Refining a nanobody against a Pseudomonas transcriptional antiterminator

The starting design is a 115-residue nanobody that sits on a Pseudomonas transcriptional antiterminator, or possibly one domain of it, chiefly through CDR2. All structures and outcomes here are a model's predictions, and none has been measured.

Target: MTYQPLDCGLYDFIEMVCMRHNLLDVEMLDGQRIKARALTTKTSASKEEYLQLESPNLLQEVRLDMISAITVMDEGEGYQRKDFTIGSCAI

Starting design: QVQLQESGGGLVQAGGSLRLSCAVSGISVSNVNTYWYRQAPGKQRELVAIILPNGRKYYADSAKGRFTISRDNTKNTVYLQMDNLKPEDTAVYYCNARRESDNYWGQGTQVTVSS

In silico complex, binder last:
């Protein structure tokens, strides 16, 4: 599938969870769910952007535009589901 | 209650075109992820196209350049325009709507492409 950049507010969210190394429940557009800690983002040679995720036995990457939603799962935080499929960029 | 009804399938010669419709009731198509899947006999169901509430569209590699997903919010209907059809496109086509934990399927419409 052809890569499409995220809405502007979603990049701020991704940067925040990476900086805090939050434990995430990542819902993918294809229905898969991944529970892992956010590490960092990277950009491929073809300008596709990925979120790097770490679980105890696996380092994996997910393409940012294939994410349907993310829930932050860390203790004591509200479990707010951030929907990636809704436009939220302020004009 | 939510209902999805596909239509527009049929028999068509290779190189031809069809437009599938997924008429939705009980929810707004502007509030859900809407998917087209297809399943050929003896094969796993495969994703064809996605349209998101914000209007973003995605296509499987097999569909790129030939298929177009679109939405008409006034008619609460999602479409799949299929051009330059090939025998390999022969399948039952399903529309699927998802919102958080909710997951709704239509009954499917048969598309048959003859050589």

Numbering runs sequentially along each chain, not by an antibody scheme. In CDR2, Y58 lies against target M1, Q4, L29, D65 and M66, while L52, P53 and N54 gather around target loop residue T85. In CDR1, N33 also meets that threonine, and Y35 hydrogen-bonds to the backbone of target L29. E100 in CDR3 rests against target R81. This is the first working design.

Step 1. Y35F in CDR1 and R56N in CDR2 lower predicted affinity. Phenylalanine lacks the hydroxyl that bonds to target L29, and R56 only grazes target Q4, L6, D65 and F84. The model cannot place the variant reliably, so its contacts are unknown.

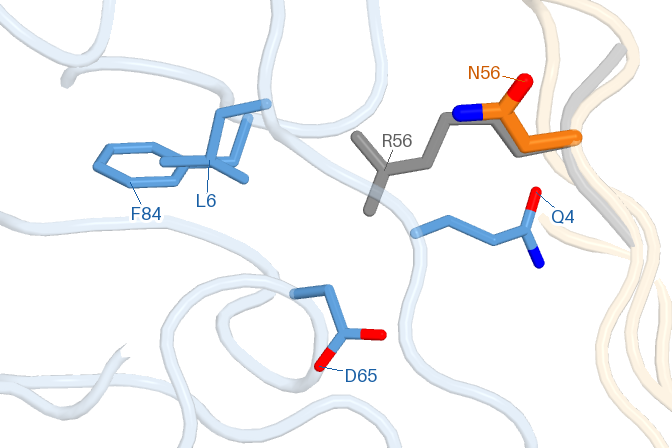
R56N near target Q4, L6, D65 and F84, with the designs superimposed, the old side chain gray, the new one orange and the target blue. Throughout, dashed lines are the polar contacts of just the one model drawn; the discussion ignores those that don't recur across predictions.

Step 2. With N33S in CDR1 and Y59V in CDR2, predicted affinity is lower. Serine may be too short to reach target T85, and Y59 hardly meets target M1, but no dependable pose emerges to tell their effects apart.

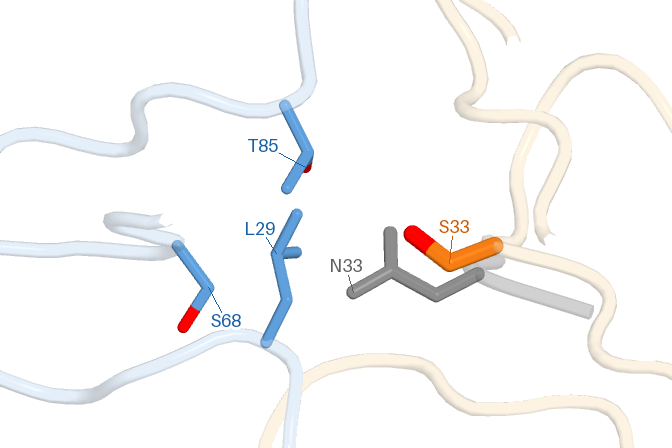
N33S beside target L29, S68 and T85.

Step 3. The CDR2 replacements L52P and Y59F also give lower predicted affinity. Proline removes a leucine that lies against target T85 and could distort the loop, though the variant's placement is uncertain.

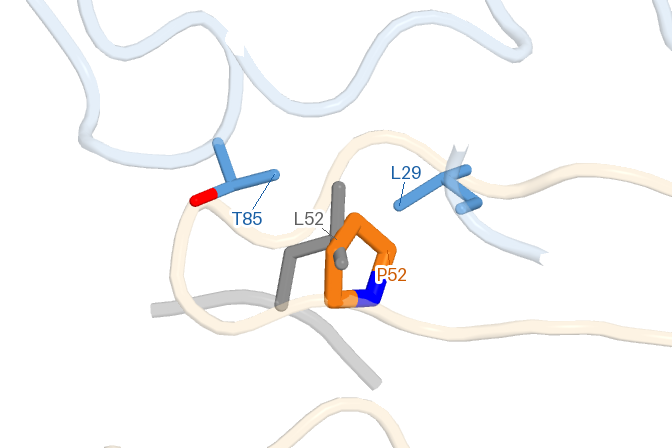
L52P beside target L29 and T85.

Step 4. P53H in CDR2 and E100D in CDR3 bring predicted affinity down. One puts a larger, polar ring where proline meets target T85, and the other shortens the acid beside target R81. The modelled complex is too doubtful to implicate either.

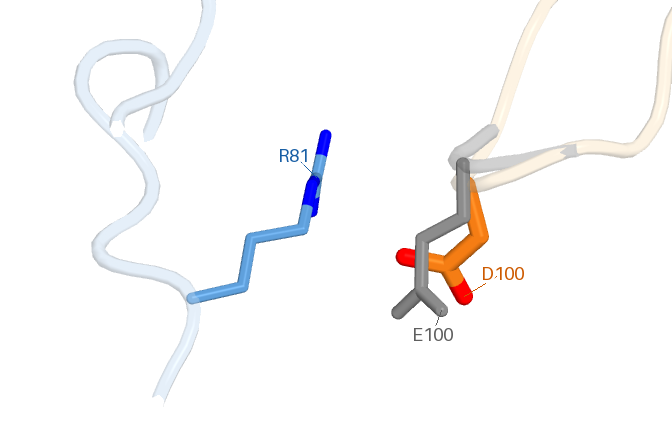
E100D near target R81, with the designs superimposed.

Step 5. For Y35M with P53A, predicted affinity is lower. Methionine cannot reproduce tyrosine's bond to target L29, and alanine offers target T85 less surface. Both explanations are tentative, since the binding arrangement is unresolved.

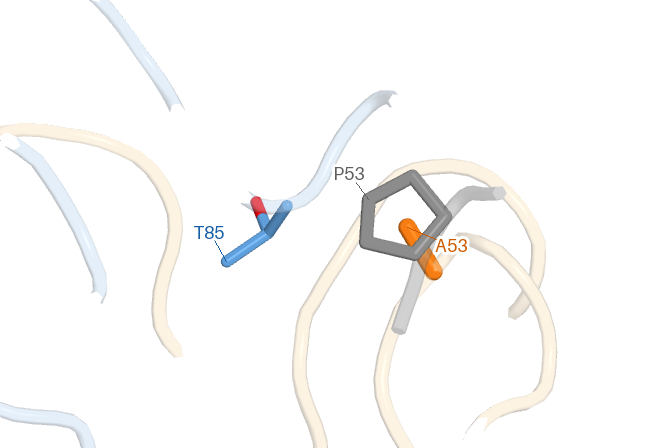
P53A beside target T85.

Step 6. R98Y and E100D, both in CDR3, lower predicted affinity. R98 only skims target L29, D30 and G31, and there is no trustworthy structure to show how tyrosine or the shorter acid would sit.

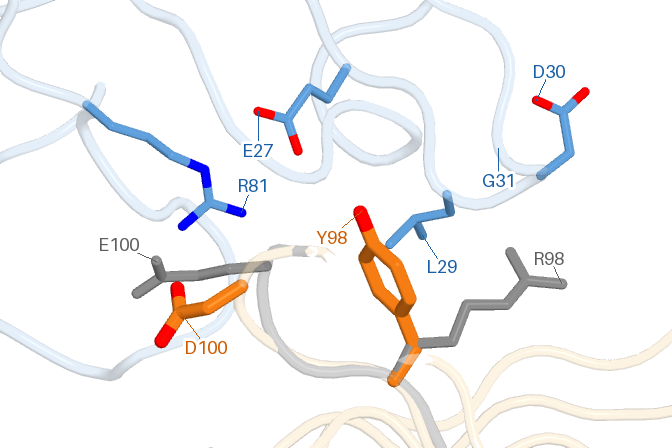
R98Y and E100D near target E27, L29, D30, G31 and R81, with the designs superimposed.

Step 7. Combining Y58R with E100Q leaves predicted affinity lower. Arginine may suit the partly hydrophobic pocket around Y58 poorly, and glutamine removes a negative charge near target R81. The pose remains unsettled.

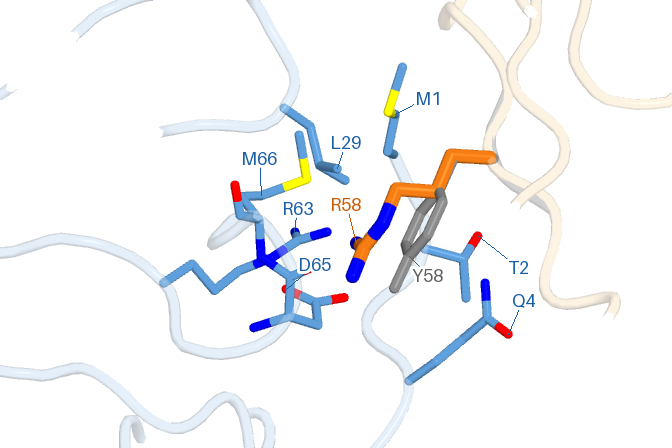
Y58R among target M1, T2, Q4, L29, R63, D65 and M66, with the designs superimposed.

Step 8. R56Y and Y58F in CDR2 yield lower predicted affinity. Phenylalanine keeps the ring but loses the hydroxyl that bonds to the backbone of target D65. That loss, or the new ring at 56, may matter, but the model finds no convincing fit. The starting design remains the working design.

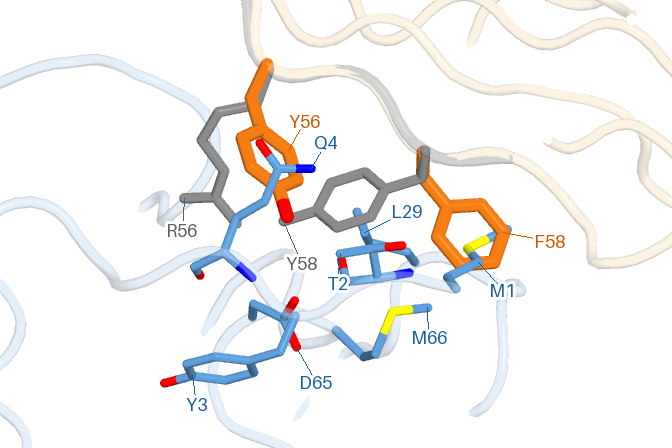
Y58F and R56Y near target M1, T2, Y3, Q4, L29, D65 and M66, with the designs superimposed.

Step 9. With Y35I and R98P, predicted affinity is much higher. Both new side chains pack against target D30. Binder N33 takes over hydrogen bonding to the backbone of target L29, and R56 settles against target Q4 and bonds to the backbone of P5, although E100 leaves target R81. Two compact, nonpolar residues may let the target loop sit closer, but neither is tested alone. Both enter the working design.

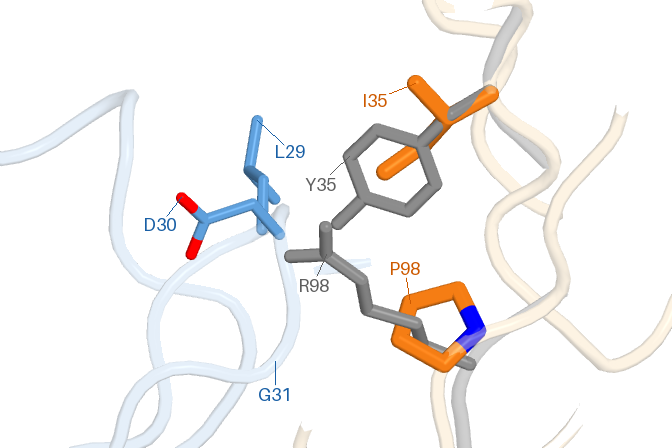
R98P and Y35I near target L29, D30 and G31, with the designs superimposed.

Step 10. N33T and R56V give far lower predicted affinity. In the working design, N33 bonds to target S68 as well as L29, and R56 reaches target Q4 and P5. The shorter, branched replacements probably cannot keep this network, though the variant has no reliable pose to confirm it.

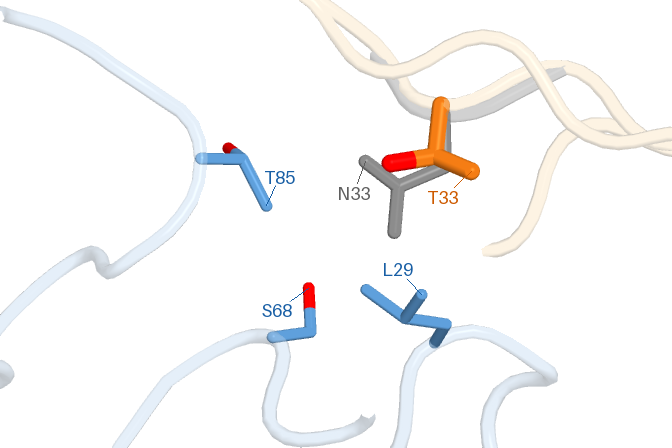
N33T near target L29, S68 and T85, with the designs superimposed.

Step 11. After V32Y in CDR1 and S101D in CDR3, predicted affinity is higher. Position 32 makes no lasting target contact before or after. D101, unlike the serine, engages the target through a salt bridge with R33. The backbone of binder E100 also gains hydrogen bonds to target E27 and R33, while binder R99 approaches the like-charged target R81. The salt bridge is a plausible cause, though it is not isolated. Both replacements are carried forward.

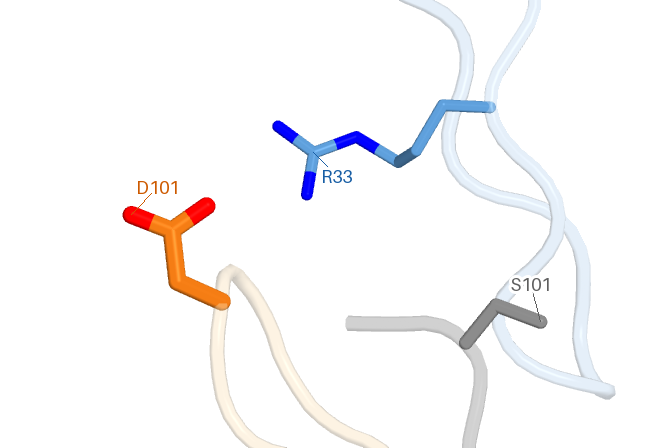
S101D near target R33, with the designs superimposed.

Step 12. N54H with E100D leaves predicted affinity about the same. Histidine keeps the backbone pairing with target T85 and the packing on T85 and I86, but loses asparagine's additional bonds to the backbone of T85 and G87. D100 adds a salt bridge with target R33 while lying near the like-charged E27. Gains and losses may cancel, and the working design is unchanged.

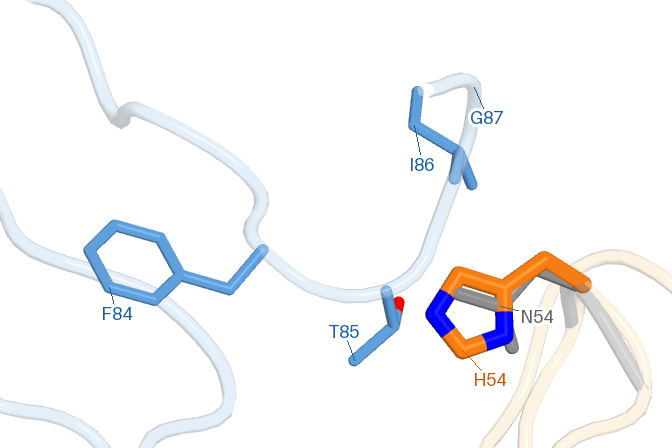
N54H beside target F84, T85, I86 and G87.

Step 13. I35Y in CDR1 and K57I in CDR2 make predicted affinity much lower. The restored tyrosine may no longer fit beside target D30. K57 bonds to target Q4 through its backbone, which isoleucine could in principle also do. With the pose in doubt, the cause stays open.

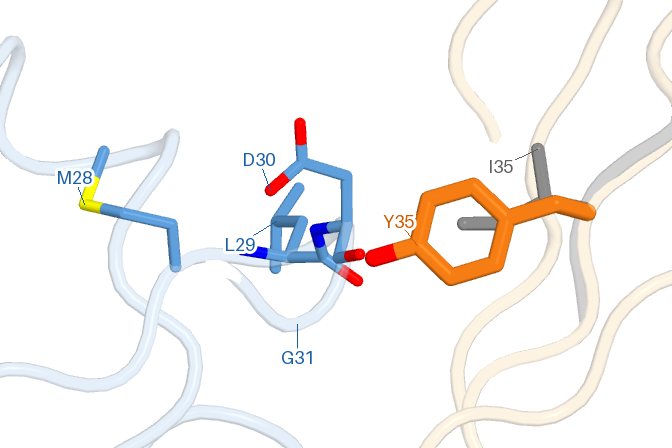
I35Y near target M28, L29, D30 and G31, with the designs superimposed.

Step 14. The CDR2 pair I50L and Y59N has lower predicted affinity. Leucine contacts target M1 instead of L29, while either residue at 59 only brushes M1. Isoleucine's shape may suit this spot better, though Y59N could also contribute.

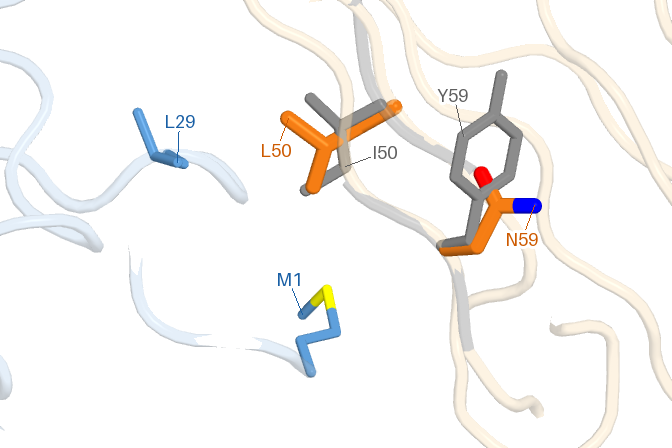
I50L and Y59N beside target M1 and L29.

Step 15. R56K together with E100D raises predicted affinity. Lysine keeps the bond to the backbone of target P5 but gives up packing on Q4. D100 again bridges to target R33, despite the nearby E27. Binder R99 now packs against target R81, and Y58 loses its bond to the backbone of target D65. The added salt bridge may pay off here because N54 is intact, but lysine's share is unknown. Both replacements join the working design.

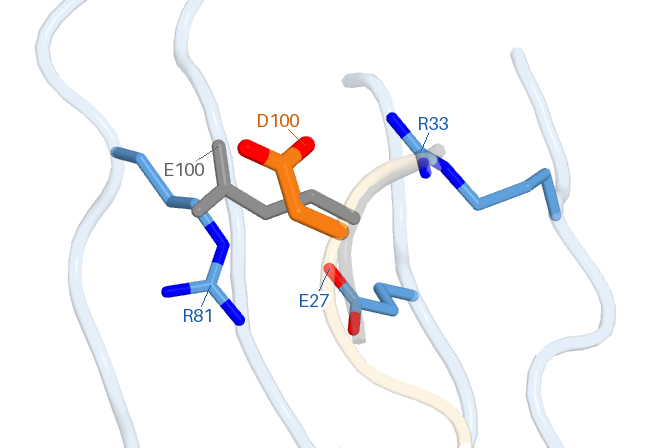
E100D beside target E27, R33 and R81.

Step 16. With P98L and D100S in CDR3, predicted affinity is lower. Leucine still meets target D30 and G31, but serine loses the salt bridge and backbone bonds, making only glancing contact with target E27, R33 and R81. Binder I35 and R99 also lose their packing on target D30 and R81, respectively, which suggests a wider loosening.

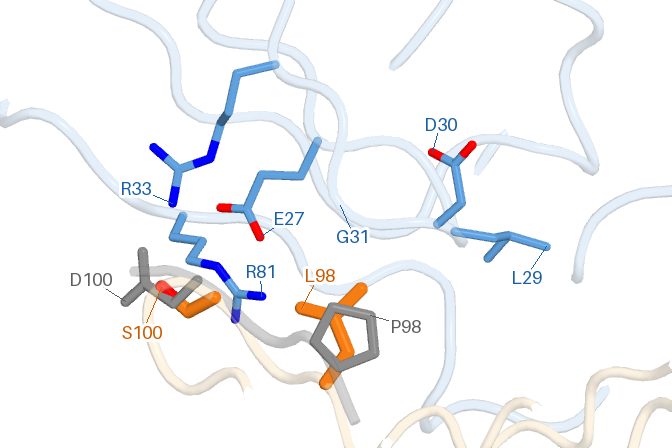
D100S and P98L beside target E27, L29, D30, G31, R33 and R81.

The best design is the one from step 15, carrying V32Y, Y35I, R56K, R98P, E100D and S101D. Its predicted affinity is much higher than at the start, and its interface is modelled with confidence.

Final design: QVQLQESGGGLVQAGGSLRLSCAVSGISVSNYNTIWYRQAPGKQRELVAIILPNGKKYYADSAKGRFTISRDNTKNTVYLQMDNLKPEDTAVYYCNAPRDDDNYWGQGTQVTVSS

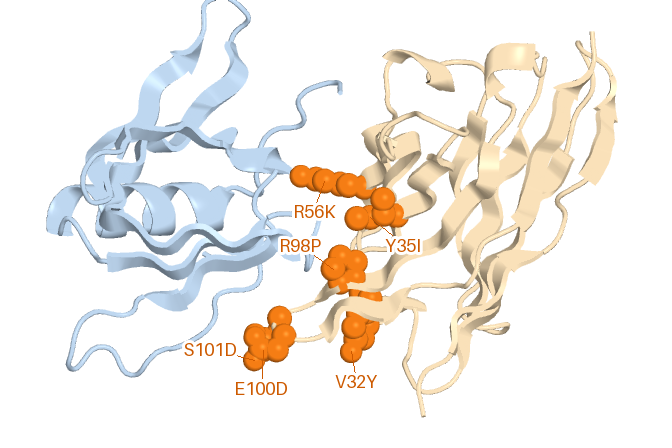
The final complex, with the target pale blue, the binder pale orange and side chains that differ from the start as orange spheres.

For this target, the predictions favor keeping the CDR2 core: I50 against target M1 and L29, L52 and P53 against target T85, N54 bonding to that loop's backbone, and Y58 in the pocket by target D65 and M66. They also favor compact, nonpolar I35 and P98 against target D30, asparagine at 33 to bond with target L29 and S68, and a long, basic residue at 56 to reach target P5. Aspartates at 100 and 101 complement target R33, although E100D appears in an improvement only after CDR3 has engaged that arginine.

The predictions argue against returning tyrosine to 35 beside P98, putting short, branched residues at 33 and 56, disturbing Y58 or removing the acid at 100. Since every replacement comes with a partner, these preferences are firmer for the combinations than for any single residue.